# A minibinder against Macrobrachium defense protein l(2)34Fc-like

A loop tyrosine, offering both its aromatic ring and its backbone to a partner, distinguished the site on this target, the defense protein l(2)34Fc-like from Macrobrachium. The binder had 76 residues, and a script chose its replacements, applying each pair to the incumbent, the best design so far. All structures and outcomes were computed, not measured, and real binding may differ.

Target sequence: MFRYLIVGFCVGYVIAYPEGAPESACGNLSPQHGADVKPNPGYTIAYSQPNNGVYTVTLNAPRNTSFKGFIIQAFDSRDGKTTVGQFAAPNGPHSKLICNGAGVTHTERNPLTSVQLQWQGTPGTKVYFKATVVVKYDEIYGDIVSGEFTV

Starting binder: SRLSFEELTAVFRRAIFALQIVNAGSPLEEDIRRFAERFEAAVAAGDLEGLRRLYAELRRWAERNGNADLVPEVNQ

The two are predicted to dock like this:
């Protein structure tokens, strides 16, 4: 087995992408102003009580709805702009880390109705999660937010 | 009626954004990055005919790759 054609191609994909995220991905989750911004039809982000400092974060689609893509990050509540904390590498094939672990995005083309993630932040920081979901060209929903909490 | 330069640019930019999010981490990322680069170059040149040809190319690519719902047919 040629040992690193496989390893090389995996590394190549990762290296090629983190800088190639949409211009708004890391710190700005919107498709740029002027796009059809539609009211959130009921997408939610919930978070658990922590277990050993790890929060379980769940993005859910409303009833009879799904999404093909998402990006989610945590933000400092004081400015609403600084990304904070780190996501753990997701279990399973549906998601991957982006933004050096400060964000998570979808890797599977099949529609999902829910995604569950693990996140850690710096104790004492007040934060919230924010996501953008993509269903199709004319159904992009931004500003999906959790409640605020202190880590 | 046919889309103006500004209207086609907006449609194109939204399609690229949607493609980038949905196909993050897939082998299609490199193709989408190249489309984004060519798109920005055509916009910078003010090249409406170049944008029209490129959008048609993006649509065919999207159809071949199961992404047609992210790149709408428009009157260009």
């Amino acid at each position: 087995m040629f040992r690193y054609l496989i390893v090389g191609f995996c590394v190549g994909y990762v290296i090629a992408y983190p800088e190639g995220a949409p211009e708004s991905a890391c710190g700005n989750l919107s498709p740029q102003h002027g796009a059809d911004v539609k009211p959130n039809p009921g997408y939610t982000i919930a978070y658990s009580q922590p277990n050993n400092g790890v929060y379980t974060v769940t993005l859910n689609a409303p009833r009879n709805t799904s999404f093909k893509g998402f990006i989610i990050q945590a933000f400092d509540s004081r400015d609403g702009k600084t990304t904070v904390g780190q996501f753990a590498a997701p279990n399973g094939p549906h998601s991957k880390l982006i933004c050096n672990g400060a964000g998570v995005t979808h890797t599977e083309r099949n529609p999902l109705t829910s995604v569950q993630l693990q996140w850690q932040g710096t104790p004492g920081t007040k934060v919230y999660f924010k996501a953008t979901v993509v269903v199709k060209y004319d159904e992009i929903y931004g500003d999906i937010v959790s409640g605020e909490f202190t880590v | 009626s046919r889309l103006s330069f500004e209207e086609l640019t907006a449609v194109f930019r939204r399609a690229i954004f949607a493609l980038q999010i949905v196909n993050a981490g897939s082998p299609l990322e490199e193709d989408i990055r190249r489309f984004a680069e060519r798109f920005e170059a055509a916009v910078a040149a003010g090249d409406l005919e170049g944008l029209r040809r490129l959008y048609a190319e993006l649509r065919r690519w999207a159809e071949r790759n199961g992404n047609a719902d992210l790149v709408p047919e428009v009157n260009q």

Below, target residues are identified as such; all others are the binder's. Initially, Val11, Arg14, Ala15 and Pro72 surrounded the target's Tyr137. Along the first helix, Phe17 lay against target Ser30, Pro31, Thr132 and Ile140, while Ile21 met target Gly69, Phe70, Ile71 and Val134.

## Arginine 14 to glutamine, glycine 66 to aspartate

With these replacements, predicted association seemed to hold. Gln14 preserved arginine's packing and its hydrogen bond to the target's Tyr137 backbone, adding another to the backbone of target Asp36. In the loop, Asp66 retained glycine's backbone bond to target Arg109. The starting design remained the incumbent.

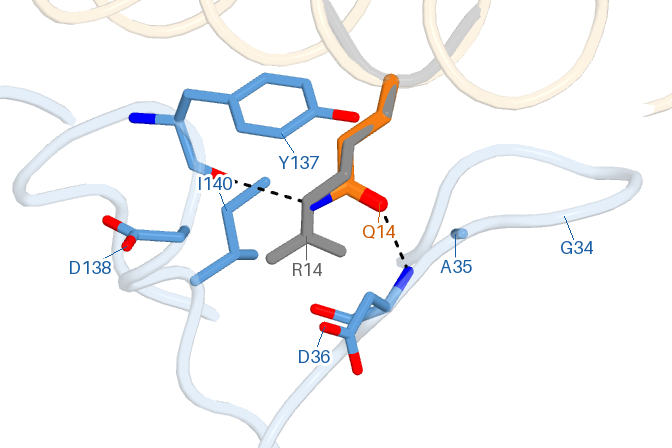
Arginine 14 to glutamine near target Asp36 and Tyr137, with the old side chain overlaid in gray, the new in orange and the target in blue. Only one of the repeated predictions is pictured each time, with dashes for its possible hydrogen bonds; a bond that most other predictions lack is treated as absent in the text.

## Arginine 14 to lysine, aspartate 69 to asparagine

This pair seemed to hurt modelled binding and was dropped. Lys14 kept the charge but lost the hydrogen bond to target Tyr137, which also slipped away from Val11. Neutral Asn69 gave up a salt bridge to target Lys68. Either polar loss could have mattered.

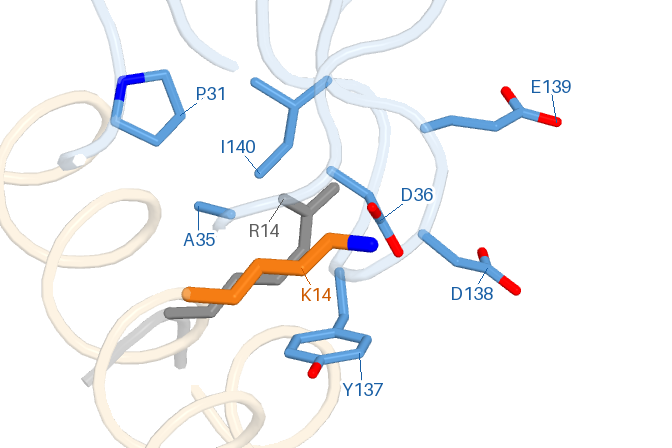
Arginine 14 to lysine beside target Asp36, Tyr137 and Ile140.

## Phenylalanine 17 to leucine, asparagine 65 to aspartate

The outcome was a large predicted loss of binding, with no reliable placement of the binder. Leucine may have covered too little of the surface beneath phenylalanine's ring, although Asn65, whose backbone had bonded to target Arg109 from the third helix, changed too.

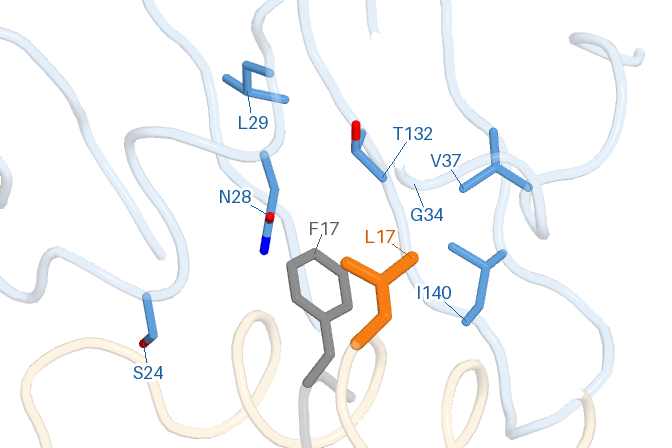
Phenylalanine 17 to leucine, with target Thr132 and Ile140.

## Glutamine 20 to valine, valine 22 to aspartate

With this pair, computed association deteriorated sharply, leaving the geometry uncertain. Gln20 had made no lasting contact, whereas Val22 had rested against target Lys68 and Val134. A carboxylate beside the target's nonpolar valine was the likelier burden, since charges resist losing their surrounding water.

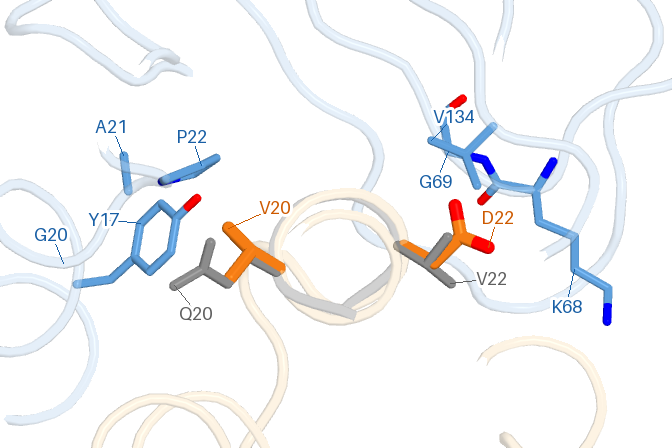
Glutamine 20 to valine and valine 22 to aspartate, overlaid on the earlier pose near target Pro22, Lys68 and Val134.

## Phenylalanine 17 to glutamine, glutamine 20 to histidine

These first-helix replacements seemed to hurt predicted binding badly. No dependable complex emerged, but a flexible polar amide was plausibly a poor substitute for the ring between target Pro31 and Ile140. Histidine's share remained unknown.

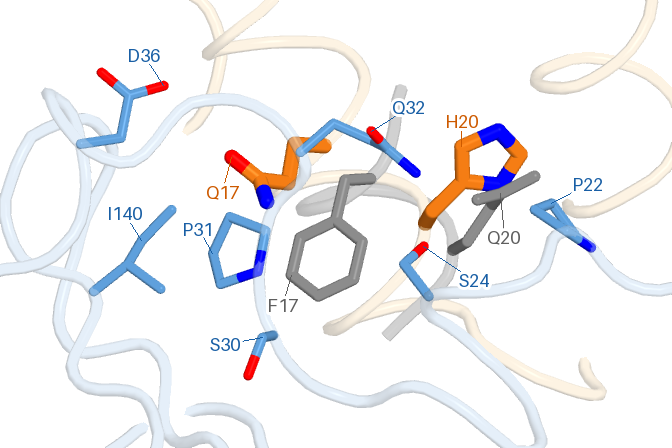
Phenylalanine 17 to glutamine and glutamine 20 to histidine near target Pro22, Pro31 and Ile140.

## Phenylalanine 17 to leucine, glutamate 29 to threonine

The result was a steep loss of modelled binding, without a trustworthy pose. Glu29, in the second helix, had only grazed target Lys96. Leucine 17 had now fared badly with two different partners, pointing toward the missing ring.

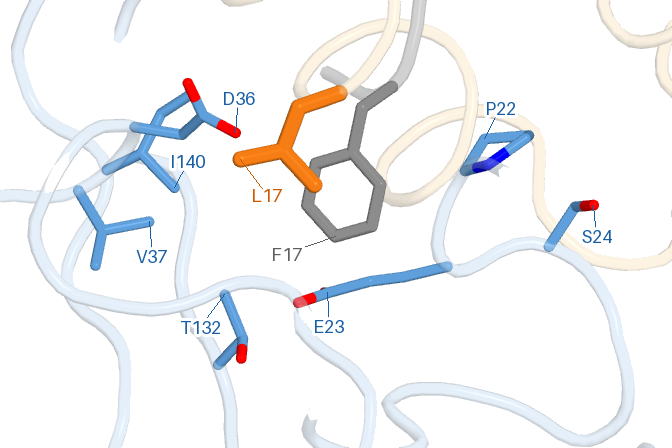
Phenylalanine 17 to leucine near target Val37, Thr132 and Ile140.

## Glycine 66 to tryptophan, aspartate 69 to glutamate

With these loop replacements, predicted association weakened greatly, and the binder could not be placed with confidence. Tryptophan may have distorted the backbone that bonded to target Arg109, or the longer glutamate may have upset aspartate's links to target Lys68 and Tyr137.

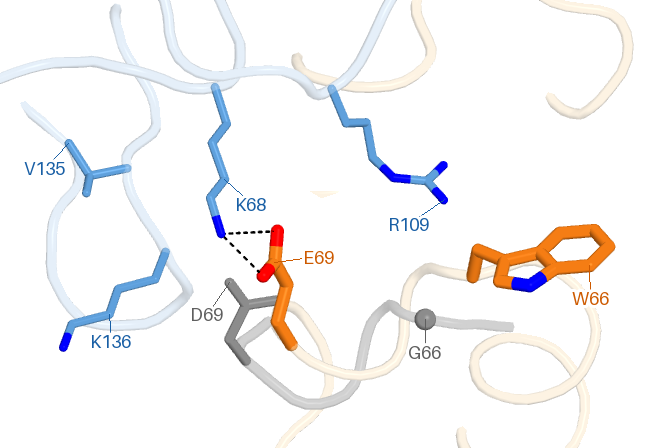
Glycine 66 to tryptophan and aspartate 69 to glutamate, with target Lys68, Arg109 and Lys136.

## Arginine 14 to asparagine, isoleucine 21 to tryptophan

The pair appeared very harmful to computed binding and left the interface unresolved. Tryptophan was perhaps too bulky for isoleucine's place against the target's strands, and asparagine too short to reach the backbone of target Tyr137.

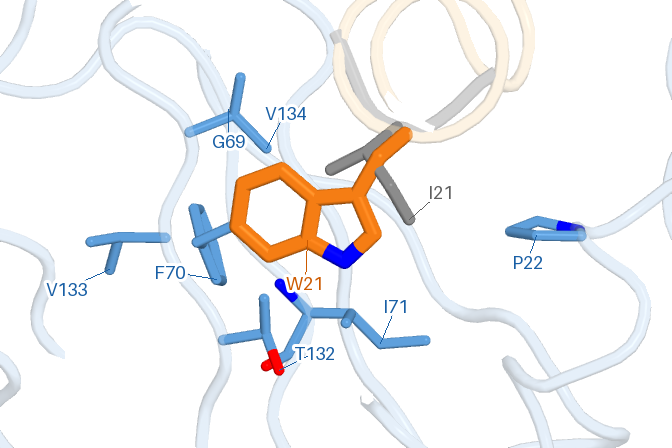
Isoleucine 21 to tryptophan, overlaid on the earlier pose beside target Phe70, Ile71 and Val134.

## Leucine 28 to tyrosine, asparagine 67 to glutamate

The outcome was a predicted gain in binding. Leu28 had lacked a stable contact, and Asn67 had merely brushed target Arg109. Now Tyr28 lay against that arginine from the second helix, while Glu67 formed salt bridges from the loop to target Lys68 and Arg109. A ring and an acid both suit a basic patch, and together apparently outweighed losing Gly66's backbone bond. This design became the incumbent.

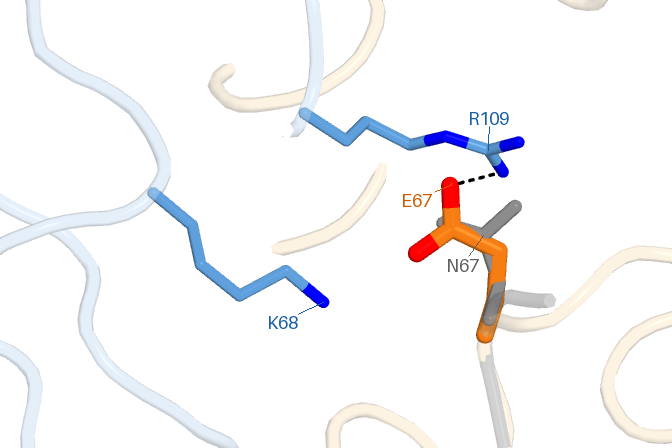
Asparagine 67 to glutamate, with target Lys68 and Arg109.

## Phenylalanine 17 to threonine, isoleucine 21 to methionine

With these replacements, modelled association fell far below the new incumbent's, and no credible pose remained. Small, branched threonine probably could not replace the ring against target Thr132 and Ile140, though methionine also altered the adjacent helical turn.

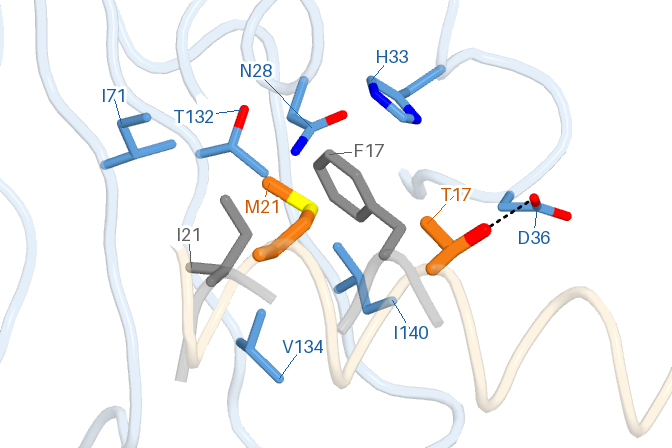
Phenylalanine 17 to threonine and isoleucine 21 to methionine near target Ile71, Val134 and Ile140.

## Glycine 25 to arginine, aspartate 69 to asparagine

This combination seemed to damage predicted binding severely. Arg25 only skimmed the target, including its Lys96, and Asn69 exchanged the salt bridge with target Lys68 for a hydrogen bond. Charge repulsion or the loss of a flexible loop glycine may have contributed.

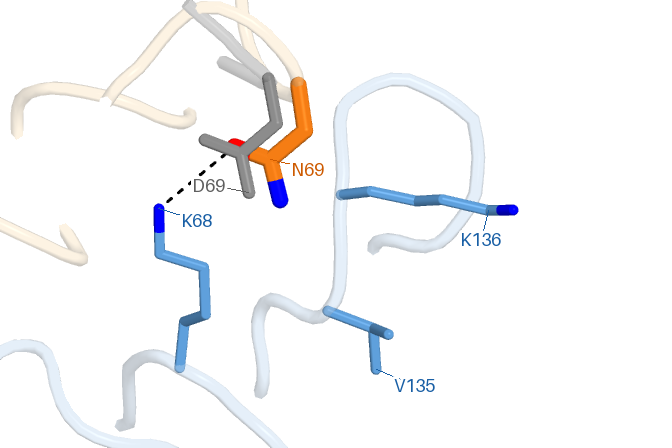
Aspartate 69 to asparagine beside target Lys68, Val135 and Lys136.

## Arginine 14 to glutamine, phenylalanine 17 to tyrosine

The result was a large computed loss of binding. The binder shifted: Tyr17 left target Thr132 for target Ala35 and Val37, and Ile21 lost target Gly69. Gln14 kept both hydrogen bonds to the target backbone and had been tolerated earlier, making tyrosine's hydroxyl the stronger suspect.

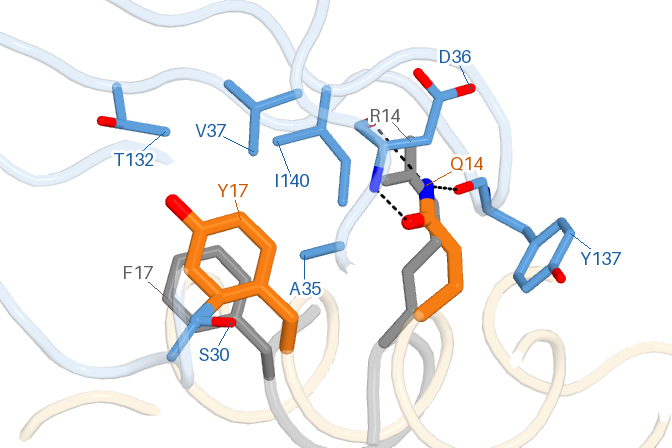
Arginine 14 to glutamine and phenylalanine 17 to tyrosine near target Asp36, Val37 and Tyr137.

## Phenylalanine 17 to tyrosine, glutamate 29 to glutamine

With this pair, predicted association deteriorated markedly. Tyr17 retained target Ile140 but lost target Thr132, while Gln29 made only glancing contacts. The site seemed ill suited to a ring with a polar tip.

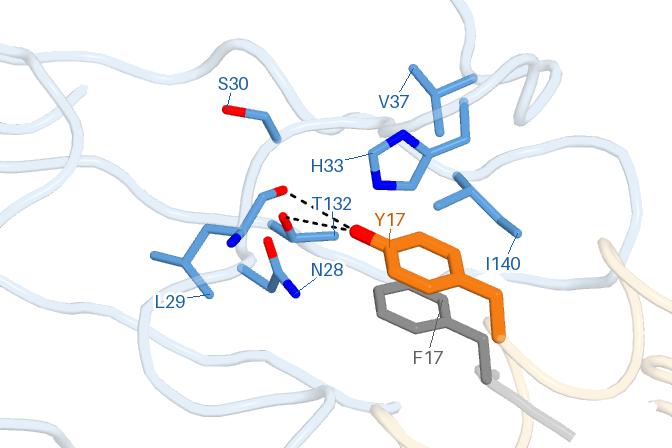
Phenylalanine 17 to tyrosine among target Ser30, Thr132 and Ile140.

## Isoleucine 21 to valine, asparagine 23 to alanine

These truncations appeared to hurt modelled binding greatly. One carbon shorter, Val21 still reached target Phe70 and Val134 but lost target Gly69, Ile71 and Thr105, suggesting an underfilled site. Ala23 also gave up a faint contact with target Arg109.

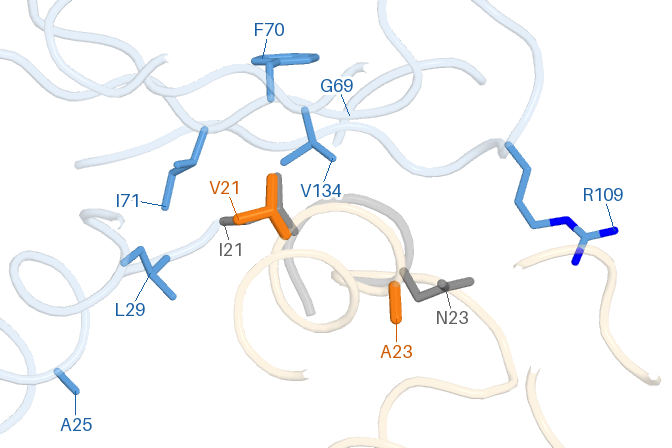
Isoleucine 21 to valine and asparagine 23 to alanine, with target Phe70, Ile71 and Arg109.

## Phenylalanine 17 to tyrosine, glutamine 20 to leucine

The outcome was a heavy loss of predicted binding. Tyr17 met target Pro31 and Ile140 but again missed target Thr132, and Leu20 scarcely reached target Pro22. Tyrosine was the common factor in three poor designs, although never tested alone.

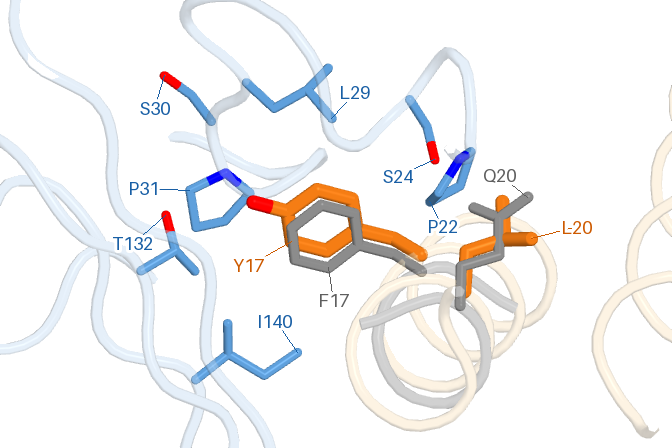
Phenylalanine 17 to tyrosine and glutamine 20 to leucine near target Pro22, Pro31 and Ile140.

## Serine 26 to asparagine, leucine 70 to glutamine

With these loop replacements, computed association declined steeply. Gln70 kept leucine's contact with target Lys136 and added hydrogen bonds to the backbone of target Val135 and Tyr137, while Asn26 stayed peripheral. The contacts did not explain the decline.

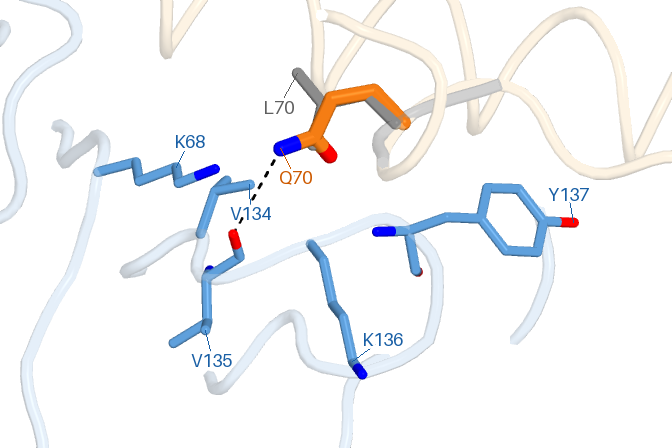
Leucine 70 to glutamine beside target Val135, Lys136 and Tyr137.

## Isoleucine 21 to methionine, aspartate 69 to asparagine

This pair seemed to help predicted binding and was carried forward. Met21 kept target Phe70, Ile71 and Val134, trading target Gly69 and Thr105 for target Ala21 and Pro22. Phe17 and Gln20 also engaged target Ala21, suggesting that flexible methionine let the helix settle against that loop. Asn69 lost its salt bridge but met target Lys136 and kept its backbone bond to target Tyr137. Both replacements had appeared in poorer designs, and neither could be credited alone.

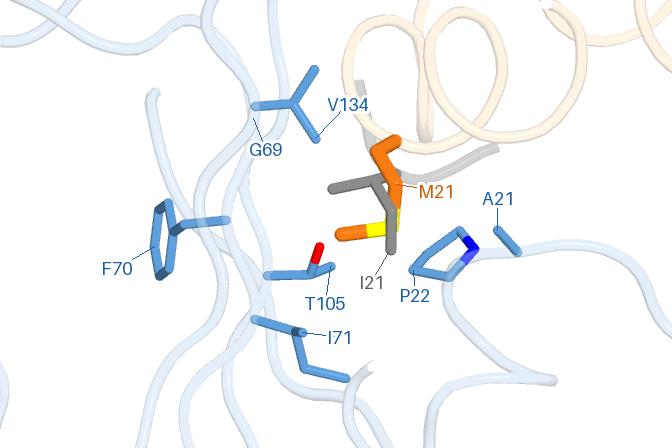
Isoleucine 21 to methionine among target Ala21, Pro22, Phe70 and Val134.

## Alanine 24 to glutamine, leucine 70 to phenylalanine

The result was a loss of modelled binding, so the incumbent stood. Gln24 left target Pro22 for target Lys96 and Thr105, and Phe70 added target Val135. Meanwhile, Asn23 and Asn65 both lost target Arg109, which may have cost more than the larger loop residues gained.

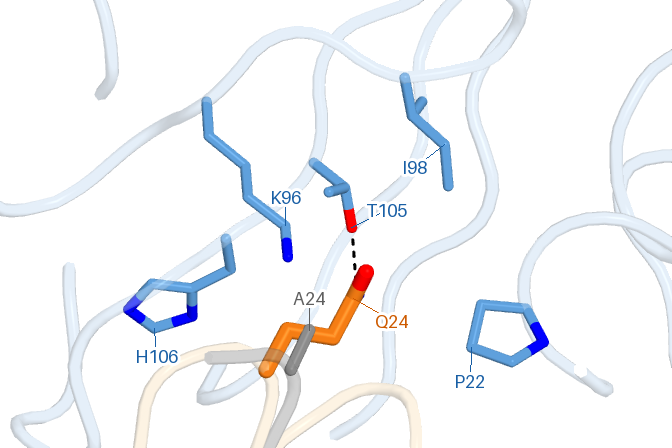
Alanine 24 to glutamine near target Pro22, Lys96 and Thr105.

## The best design and what the target favored

The best design combined leucine 28 to tyrosine, asparagine 67 to glutamate, isoleucine 21 to methionine and aspartate 69 to asparagine. It was predicted to bind far better than the start, through a confidently modelled interface.

Final binder: SRLSFEELTAVFRRAIFALQMVNAGSPYEEDIRRFAERFEAAVAAGDLEGLRRLYAELRRWAERNGEANLVPEVNQ

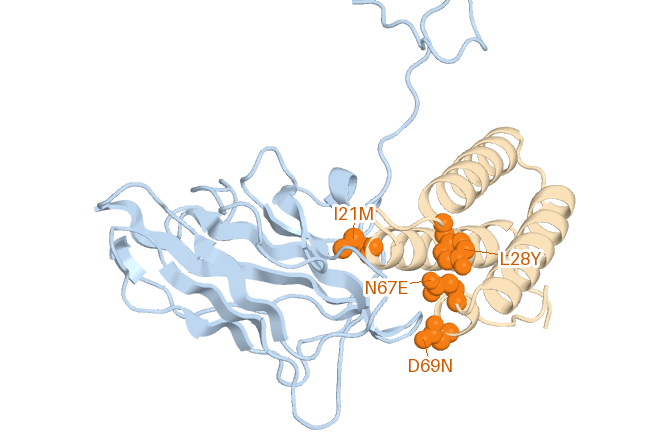
The final complex, with the target pale blue, the binder pale orange and the replaced side chains as orange spheres.

The predictions favored a nonpolar face on the first helix: phenylalanine at 17, methionine or isoleucine at 21, and valine at 22. Around target Tyr137, they favored retaining the nonpolar packing, a long hydrogen-bond donor at 14 (arginine or glutamine), and the backbone bond from position 69. Target Lys68 and Arg109 were best met by glutamate at 67 together with tyrosine at 28.

Although paired replacements left individual blame uncertain, the predictions disfavored smaller or more polar residues at 17, even tyrosine, along with valine or tryptophan at 21, an acid at 22, and bulky substitutes for the glycines at 25 and 66. They also favored keeping Leu70, where extra contacts did not bring a better design.